Side-chain swaps in a nanobody modelled against an acyl carrier protein

The nanobody covered a largely helical face of an acyl carrier protein from Bacillota, where exposed hydrophobic side chains lay among acidic ones. All structures and binding effects described here, however reasonable they seem, were computed rather than measured.

Target sequence: MDYLETVIDLISKNLEVPKEKLNAQTDIVNDLDADSLDLVEMVMNIEDEFDIQIDDDVLVNLHTIGDVARELEELDTNR

Starting nanobody: QVQLQESGGGLVQAGGSLRLSCTASGRTNIILATGWFRQAPGKEREFVATVRVLRDRTDYADSVKGRFTISRDNAKNTVYLQMNSLKPEDTAVYYCAAGDTFVGVGVEDYDYWGQGTQVTVSS

The two are predicted to dock like this:
């Protein structure tokens, strides 16, 4: 599975941002002008898509799209 | 910008209860978590409890688990800390704090702070 592309697709749909503007270095909060509801919905959609729960101490450290993709790969392959 | 106002502090006997409230105003839609920290004289500010917008997930310091309960009322932009079975060692200034990112239990995760409310538990 291409976790980076999957995360980009989910964020693009959730925030209505063209995929062409998103990459592994994109900061989800600072670059995308997401509010708290957007962030919560994105996390919930990711958790539902992969049938996982991302711990809060992990969420604290996820800043870029690349960070999210790496964490998803870790969680998905170790379940 | 977010402003936080605590209320509900006071003097109570050991074994008693208090409920603290923290009401947010301003740009409250950016808040992802609201929590409580406390600072006793001569000690560092320490984590007490937090509640998150994400599925109302909570965390508590070990020293308060089973005695304190945090809850959120979205309609009132208010977070409550119900403190039961209070002990003299719970005496401190209690600070409400809010974060506009995902938070753990560290002071550094929270960007907005109230002025604090004194809780004094007499023996």
């Amino acid at each position: 599975m291409d976790y980076l592309e999957t995360v980009i697709d989910l964020i693009s749909k959730n925030l209505e941002v063209p995929k062409e503007k998103l990459n592994a270095q994109t900061d989800i909060v600072n670059d995308l002008d997401a509010d708290s509801l957007d962030l919560v919905e994105m996390v919930m959609n990711i958790e539902d898509e992969f049938d996982i729960q991302i711990d809060d101490d992990v969420l604290v450290n996820l800043h870029t799209i690349g960070d999210v993709a790496r964490e998803l790969e870790e969680l998905d392959t170790n379940r | 910008q977010v402003q936080l106002q605590e209320s509900g502090g006071g003097l109570v006997q050991a074994g008693g209860s208090l409920r603290l409230s923290c009401t947010a105003s301003g740009r409250t839609n950016i808040i992802l978590a609201t929590g409580w920290f406390r600072q006793a004289p001569g000690k560092e500010r320490e984590f007490v409890a937090t509640v998150r917008v994400l599925r109302d997930r909570t965390d508590y310091a070990d020293s308060v688990k089973g005695r304190f309960t945090i809850s959120r009322d979205n309609a009132k932009n208010t977070v409550y800390l119900q403190m039961n079975s209070l002990k003299p060692e719970d005496t401190a200034v209690y600070y409400c704090a809010a974060g506009d990112t995902f938070v753990g239990v560290g002071v550094e995760d929270y960007d907005y702070w109230g002025q604090g409310t004194q809780v004094t538990v007499s023996s």

Residues were numbered sequentially along each chain, without an antibody numbering scheme. Every swap was made in the nanobody, and each mutant was compared with the parent sequence, meaning the best design up to that point.

1. Leu54→Ala, in CDR2, was expected to give a much weaker binder. Leucine had rested against target Val40, Val43 and Met44, and the mutant could not be placed on the target with confidence. A lone methyl group was probably too small to cover this hydrophobic patch.

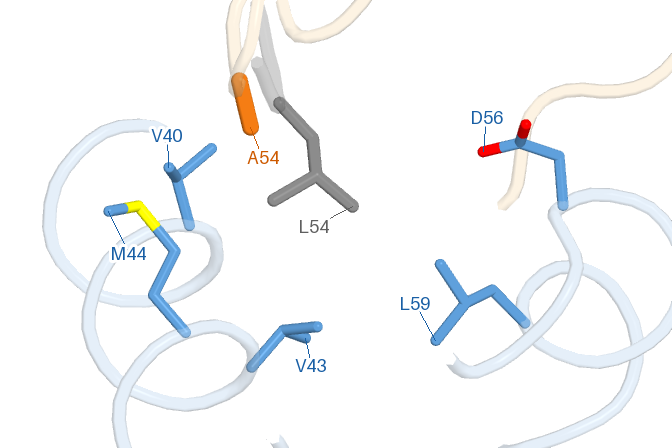
Leu54→Ala overlaid on the parent pose near target Val40, Val43 and Met44, with the old side chain gray, the new one orange and target residues blue. Dashes in these pictures mark polar contacts in a single prediction; the discussion ignores those that don't recur across predictions.

2. With Phe102→Leu, in CDR3, predicted affinity fell sharply. The phenyl ring had lain against target Leu39, Val43 and Leu59, whereas the mutant had no reliable binding orientation. Leucine is also hydrophobic, so the site seemed to need the size or flat shape of the ring.

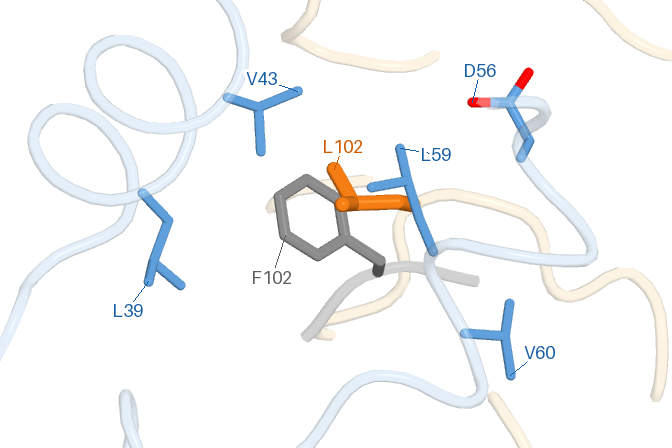
Phe102→Leu overlaid on the parent pose near target Leu39, Val43 and Leu59.

3. Phe102→Leu/Gly104→Asp, both in CDR3, was predicted to be very harmful. Gly104 had only grazed target Val60, and no dependable complex emerged after the swaps. Leu102 had caused a large loss by itself, so all that could be said of the aspartate was that it provided no rescue.

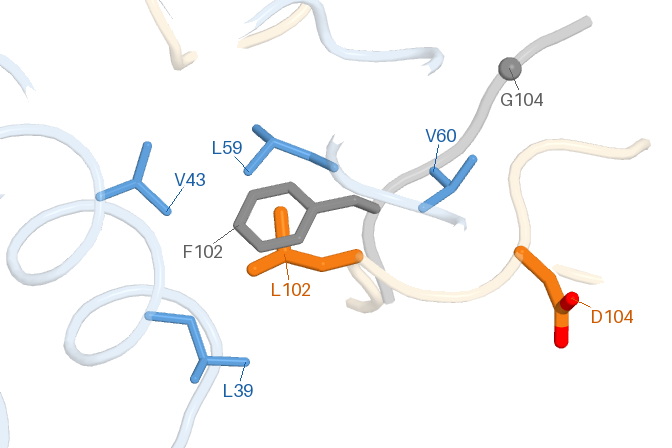
Phe102→Leu/Gly104→Asp with target Leu39, Val43, Leu59 and Val60.

4. Predicted affinity decreased greatly with Ile31→Phe, in CDR1. Ile31 had hydrogen-bonded to target Ser36 through its backbone, and the mutant's placement was uncertain. Phenylalanine has the same backbone atoms, so that contact did not explain the loss. The different side chain may have disturbed the shape of the loop.

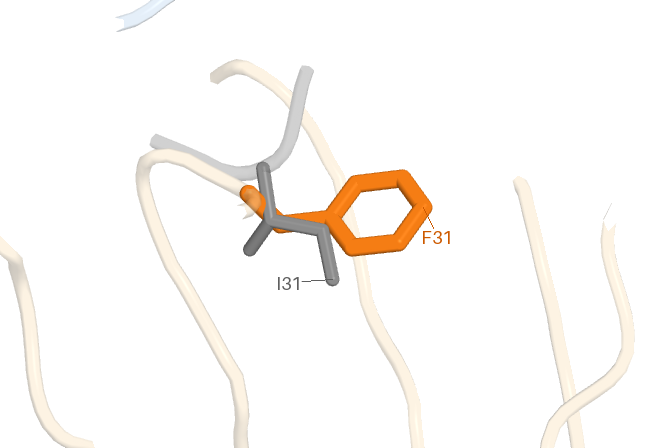
Ile31→Phe, with no target residue close enough to be drawn.

5. Ile31→Val was expected to make a far weaker binder. Valine keeps the branching of isoleucine and lacks just one carbon, yet the complex, with its backbone bond to target Ser36, was no longer modelled convincingly. Since both larger and smaller replacements fared badly, Ile31 may have supported CDR1 through a close fit within the nanobody.

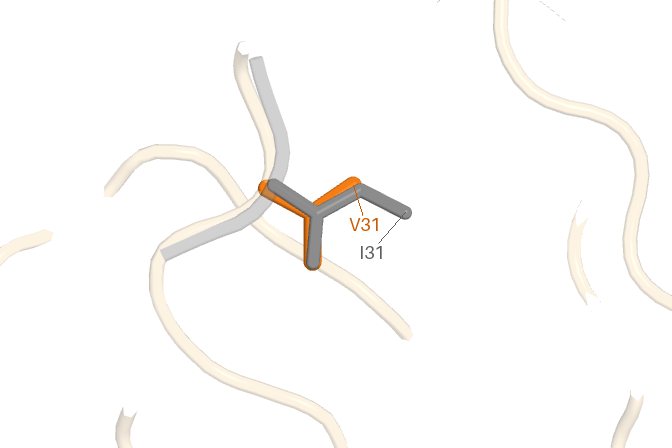
Ile31→Val overlaid on the parent pose, with no target residue close enough to be drawn.

6. With Leu32→Met, in CDR1, predicted affinity rose, and this mutant became the parent sequence. Methionine touched target Ser36 and Leu39 just as leucine had, although its flexible, unbranched chain may have fitted them better. Elsewhere, nanobody Asn29 came against target Asp35, and nanobody Arg55 and Arg57 gained salt bridges to target Asp56 and Asp55, respectively. Nanobody Arg52 lost its bridge to target Asp56, while nanobody Val53 and Leu54 drew away from target Val40 and Met44, respectively. No single contact accounted for the gain.

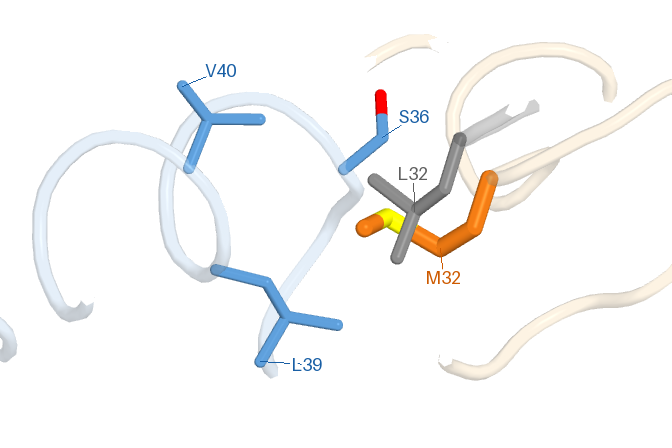
Leu32→Met with target Ser36, Leu39 and Val40.

7. Arg52→Lys/Val103→Leu, spanning CDR2 and CDR3, lowered predicted affinity steeply. In the parent sequence, Arg52 had only brushed target Asp56, and Val103 had been just as marginal at target Val60. The swaps preserved charge and hydrophobicity, but the mutant had no trustworthy pose. Such light contacts did not explain the loss, and neither swap could be singled out.

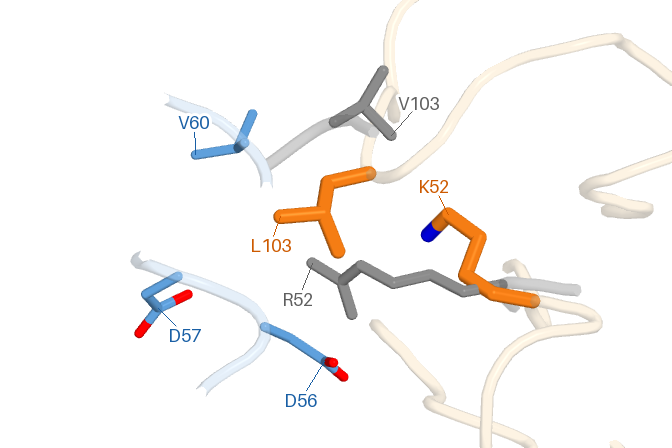
Arg52→Lys/Val103→Leu with target Asp56, Asp57 and Val60.

8. The mutant Ile30→Leu/Phe102→Met, changed in CDR1 and CDR3, was expected to be a much weaker binder. Ile30 had scarcely reached target Ser36, while Phe102 had pressed against target Val43 and Leu59. No confident arrangement was found for the mutant. Removal of the ring was the likelier cause, given mutant 2, although Leu30 may have contributed.

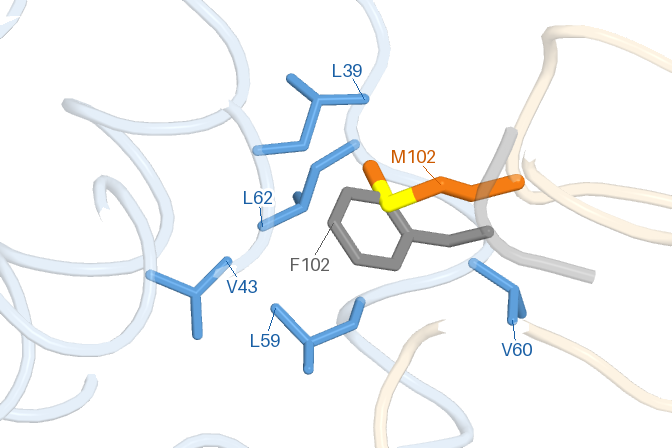
Phe102→Met with target Leu39, Val43, Leu59, Val60 and Leu62.

9. Arg55→Ile, in CDR2, was predicted to be highly harmful. Arginine had formed salt bridges with target Glu47 and Asp56 and had leaned on target Gln53. Isoleucine is shorter and uncharged, so it could not pair with either carboxylate, which probably explained why the mutant lacked a well-defined pose.

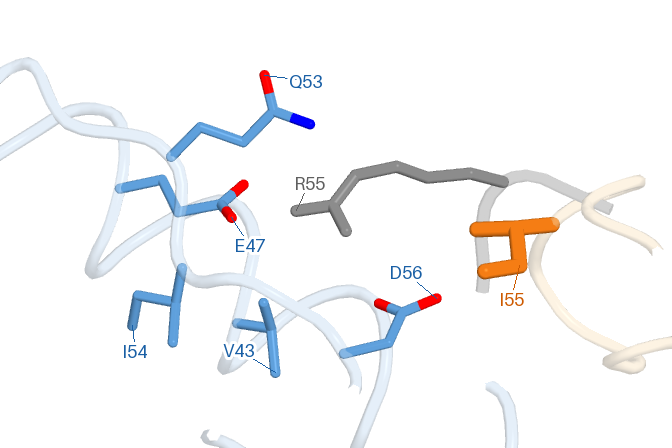
Arg55→Ile overlaid on the parent pose near target Glu47, Gln53 and Asp56.

10. Predicted affinity fell a long way with Arg52→Thr, in CDR2. The arginine's faint contact with target Asp56 did little to explain why the mutant could not be positioned reliably. Arg52 may have shaped the loop or supplied useful charge near the acidic surface. Charge alone had not sufficed in mutant 7, although a second swap clouded that comparison.

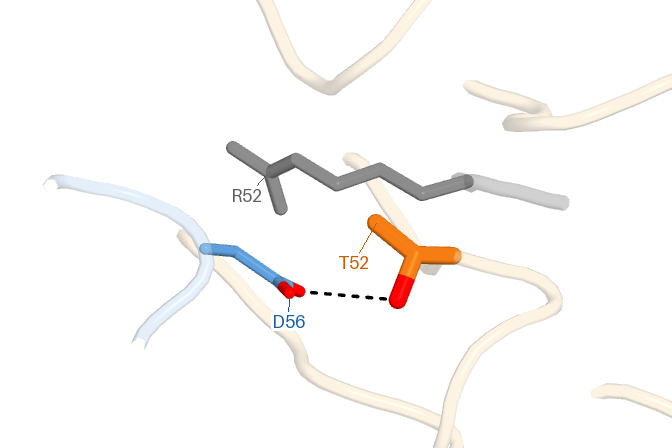
Arg52→Thr with target Asp56.

11. Leu54→Phe, in CDR2, was expected to give a stronger binder and was carried forward with Met32. The ring kept leucine's contacts with target Val40 and Val43 and extended to target Leu59. Nanobody Phe102 also regained target Leu39, although nanobody Arg57 lost its bridge to target Asp55 and nanobody Thr101 loosened from target Val29. Alanine, leucine and phenylalanine together suggested that this patch favored fuller hydrophobic coverage.

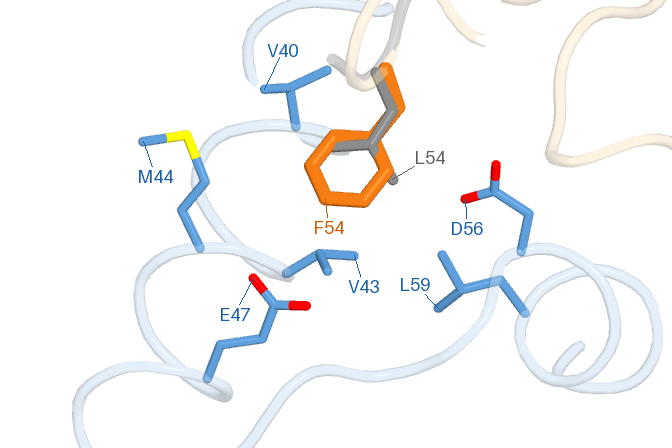
Leu54→Phe with target Val40, Val43, Met44 and Leu59.

12. Ile30→Thr/Asp100→Ile, in CDR1 and CDR3, left predicted affinity essentially unchanged, and the parent sequence was retained. Position 30 stayed at the fringe of target Ser36. Asp100 had hardly touched target Val29 and Leu39, whereas Ile100 settled against Val29, a natural partner for a nonpolar side chain. That gain may have been offset by nanobody Phe102 losing contact with target Leu39.

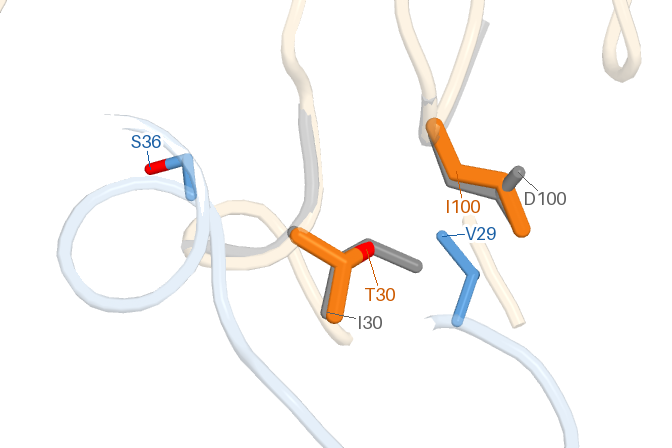
Ile30→Thr/Asp100→Ile with target Val29 and Ser36.

13. Thr101→Arg, in CDR3, was predicted to be harmless but of no clear benefit, so it was not adopted. Threonine had only skimmed target Val29 and Leu39. The longer arginine lay along target Val29 and hydrogen-bonded to target Asn30, but it formed no salt bridge. These added contacts were apparently not enough to matter.

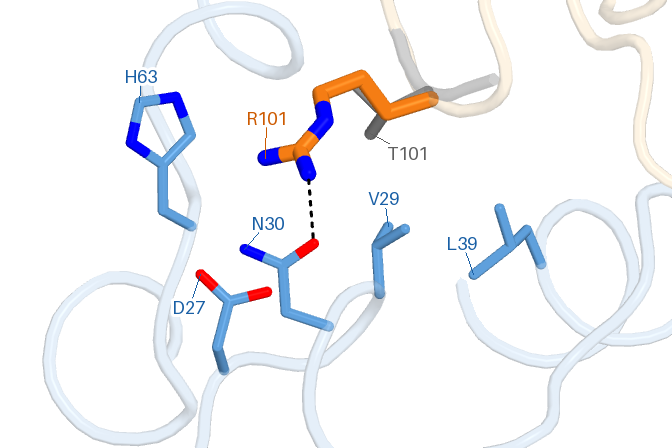
Thr101→Arg with target Asp27, Val29, Asn30 and His63.

14. Predicted affinity increased with Asp100→Ile/Thr101→Arg, and both CDR3 swaps entered the parent sequence. In place of two glancing contacts with target Val29 and Leu39, both new side chains packed against Val29. Arg101 also met target His63 and formed a salt bridge with target Asp27. In CDR2, Phe54 reached target Met44, while Arg55 gave up its bridge to target Asp56. Neither swap had helped in mutants 12 and 13, which suggested that they cooperated. Removing the neighboring negative charge may have freed the arginine to pair with the target.

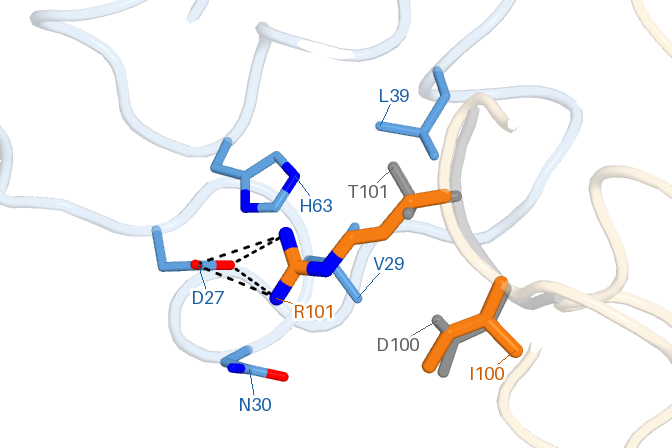
Asp100→Ile/Thr101→Arg with target Asp27, Val29 and His63.

15. Arg55→Phe/Arg101→Met, in CDR2 and CDR3, caused a large decrease in predicted affinity. Arg55 had paired with target Glu47 and hydrogen-bonded to the backbone of target Ile54, while Arg101 had bridged to target Asp27 and touched target Val29 and His63. Neither replacement could form a salt bridge, and no credible pose remained. The effects could not be separated, though mutant 9 suggested that losing Arg55 might have been enough.

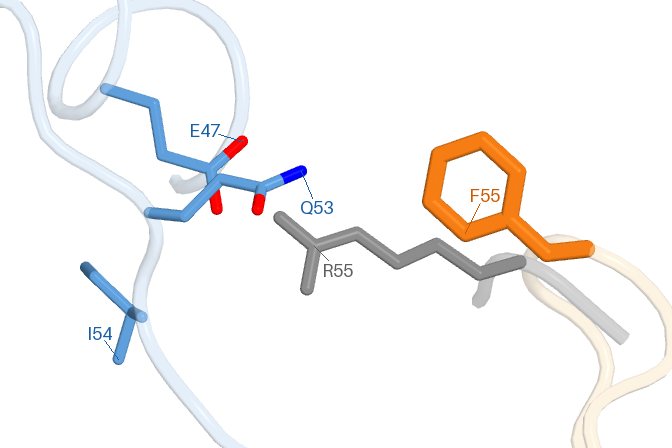
Arg55→Phe overlaid on the parent pose near target Glu47, Gln53 and Ile54.

16. Phe102→Pro, in CDR3, was expected to yield a far weaker binder. The aromatic ring had covered target Leu39, Val43 and Leu59, and the mutant's orientation was left unresolved. Proline probably could not span those residues, and its constrained backbone may also have bent the loop.

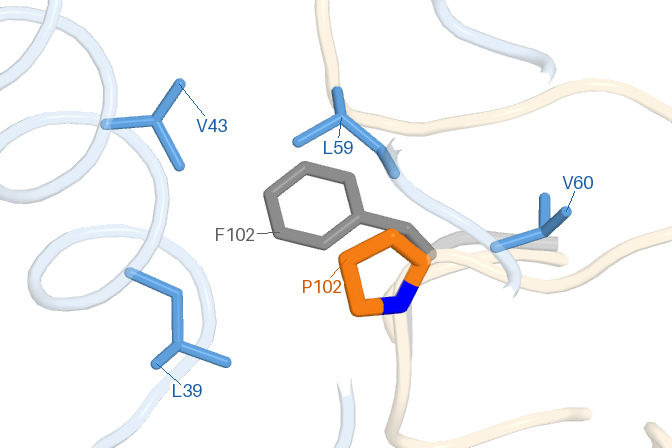
Phe102→Pro with target Leu39, Val43, Leu59 and Val60.

The best design overall was mutant 14, carrying Leu32→Met/Leu54→Phe/Asp100→Ile/Thr101→Arg. It was expected to be a much stronger binder than the starting nanobody, and its interface was modelled with confidence.

Final nanobody: QVQLQESGGGLVQAGGSLRLSCTASGRTNIIMATGWFRQAPGKEREFVATVRVFRDRTDYADSVKGRFTISRDNAKNTVYLQMNSLKPEDTAVYYCAAGIRFVGVGVEDYDYWGQGTQVTVSS

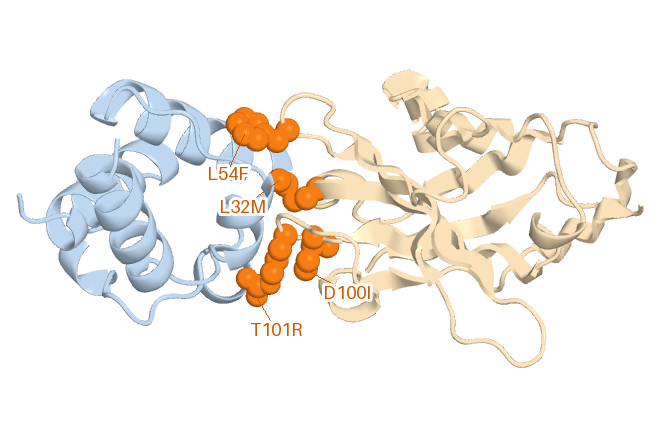
The whole final complex, with the target pale blue, the nanobody pale orange and side chains that differ from the start as orange spheres.

The predictions favored a binder with a hydrophobic center and a positively charged rim. At the center, aromatic rings at nanobody positions 54 and 102 covered target Leu39, Val40, Val43, Met44 and Leu59. Beside them, nanobody Met32 suited target Ser36 and Leu39, and nanobody Ile100 covered target Val29, with a predicted benefit seen only alongside Arg101. At the rim, nanobody Arg55 paired with target Glu47, and nanobody Arg101 with target Asp27. Further bridges ran from nanobody Arg57 to target Asp56 and from nanobody Arg27 to target Asp33, and the backbone of nanobody Asn29 hydrogen-bonded to target Ser36, but those positions were never varied.

The predictions argued against shrinking the side chain at nanobody position 54, giving up the ring at 102, or exchanging Arg55 for a hydrophobic residue. They also favored leaving nanobody Ile31 and Arg52 in place, even though those side chains made little direct contact with the target.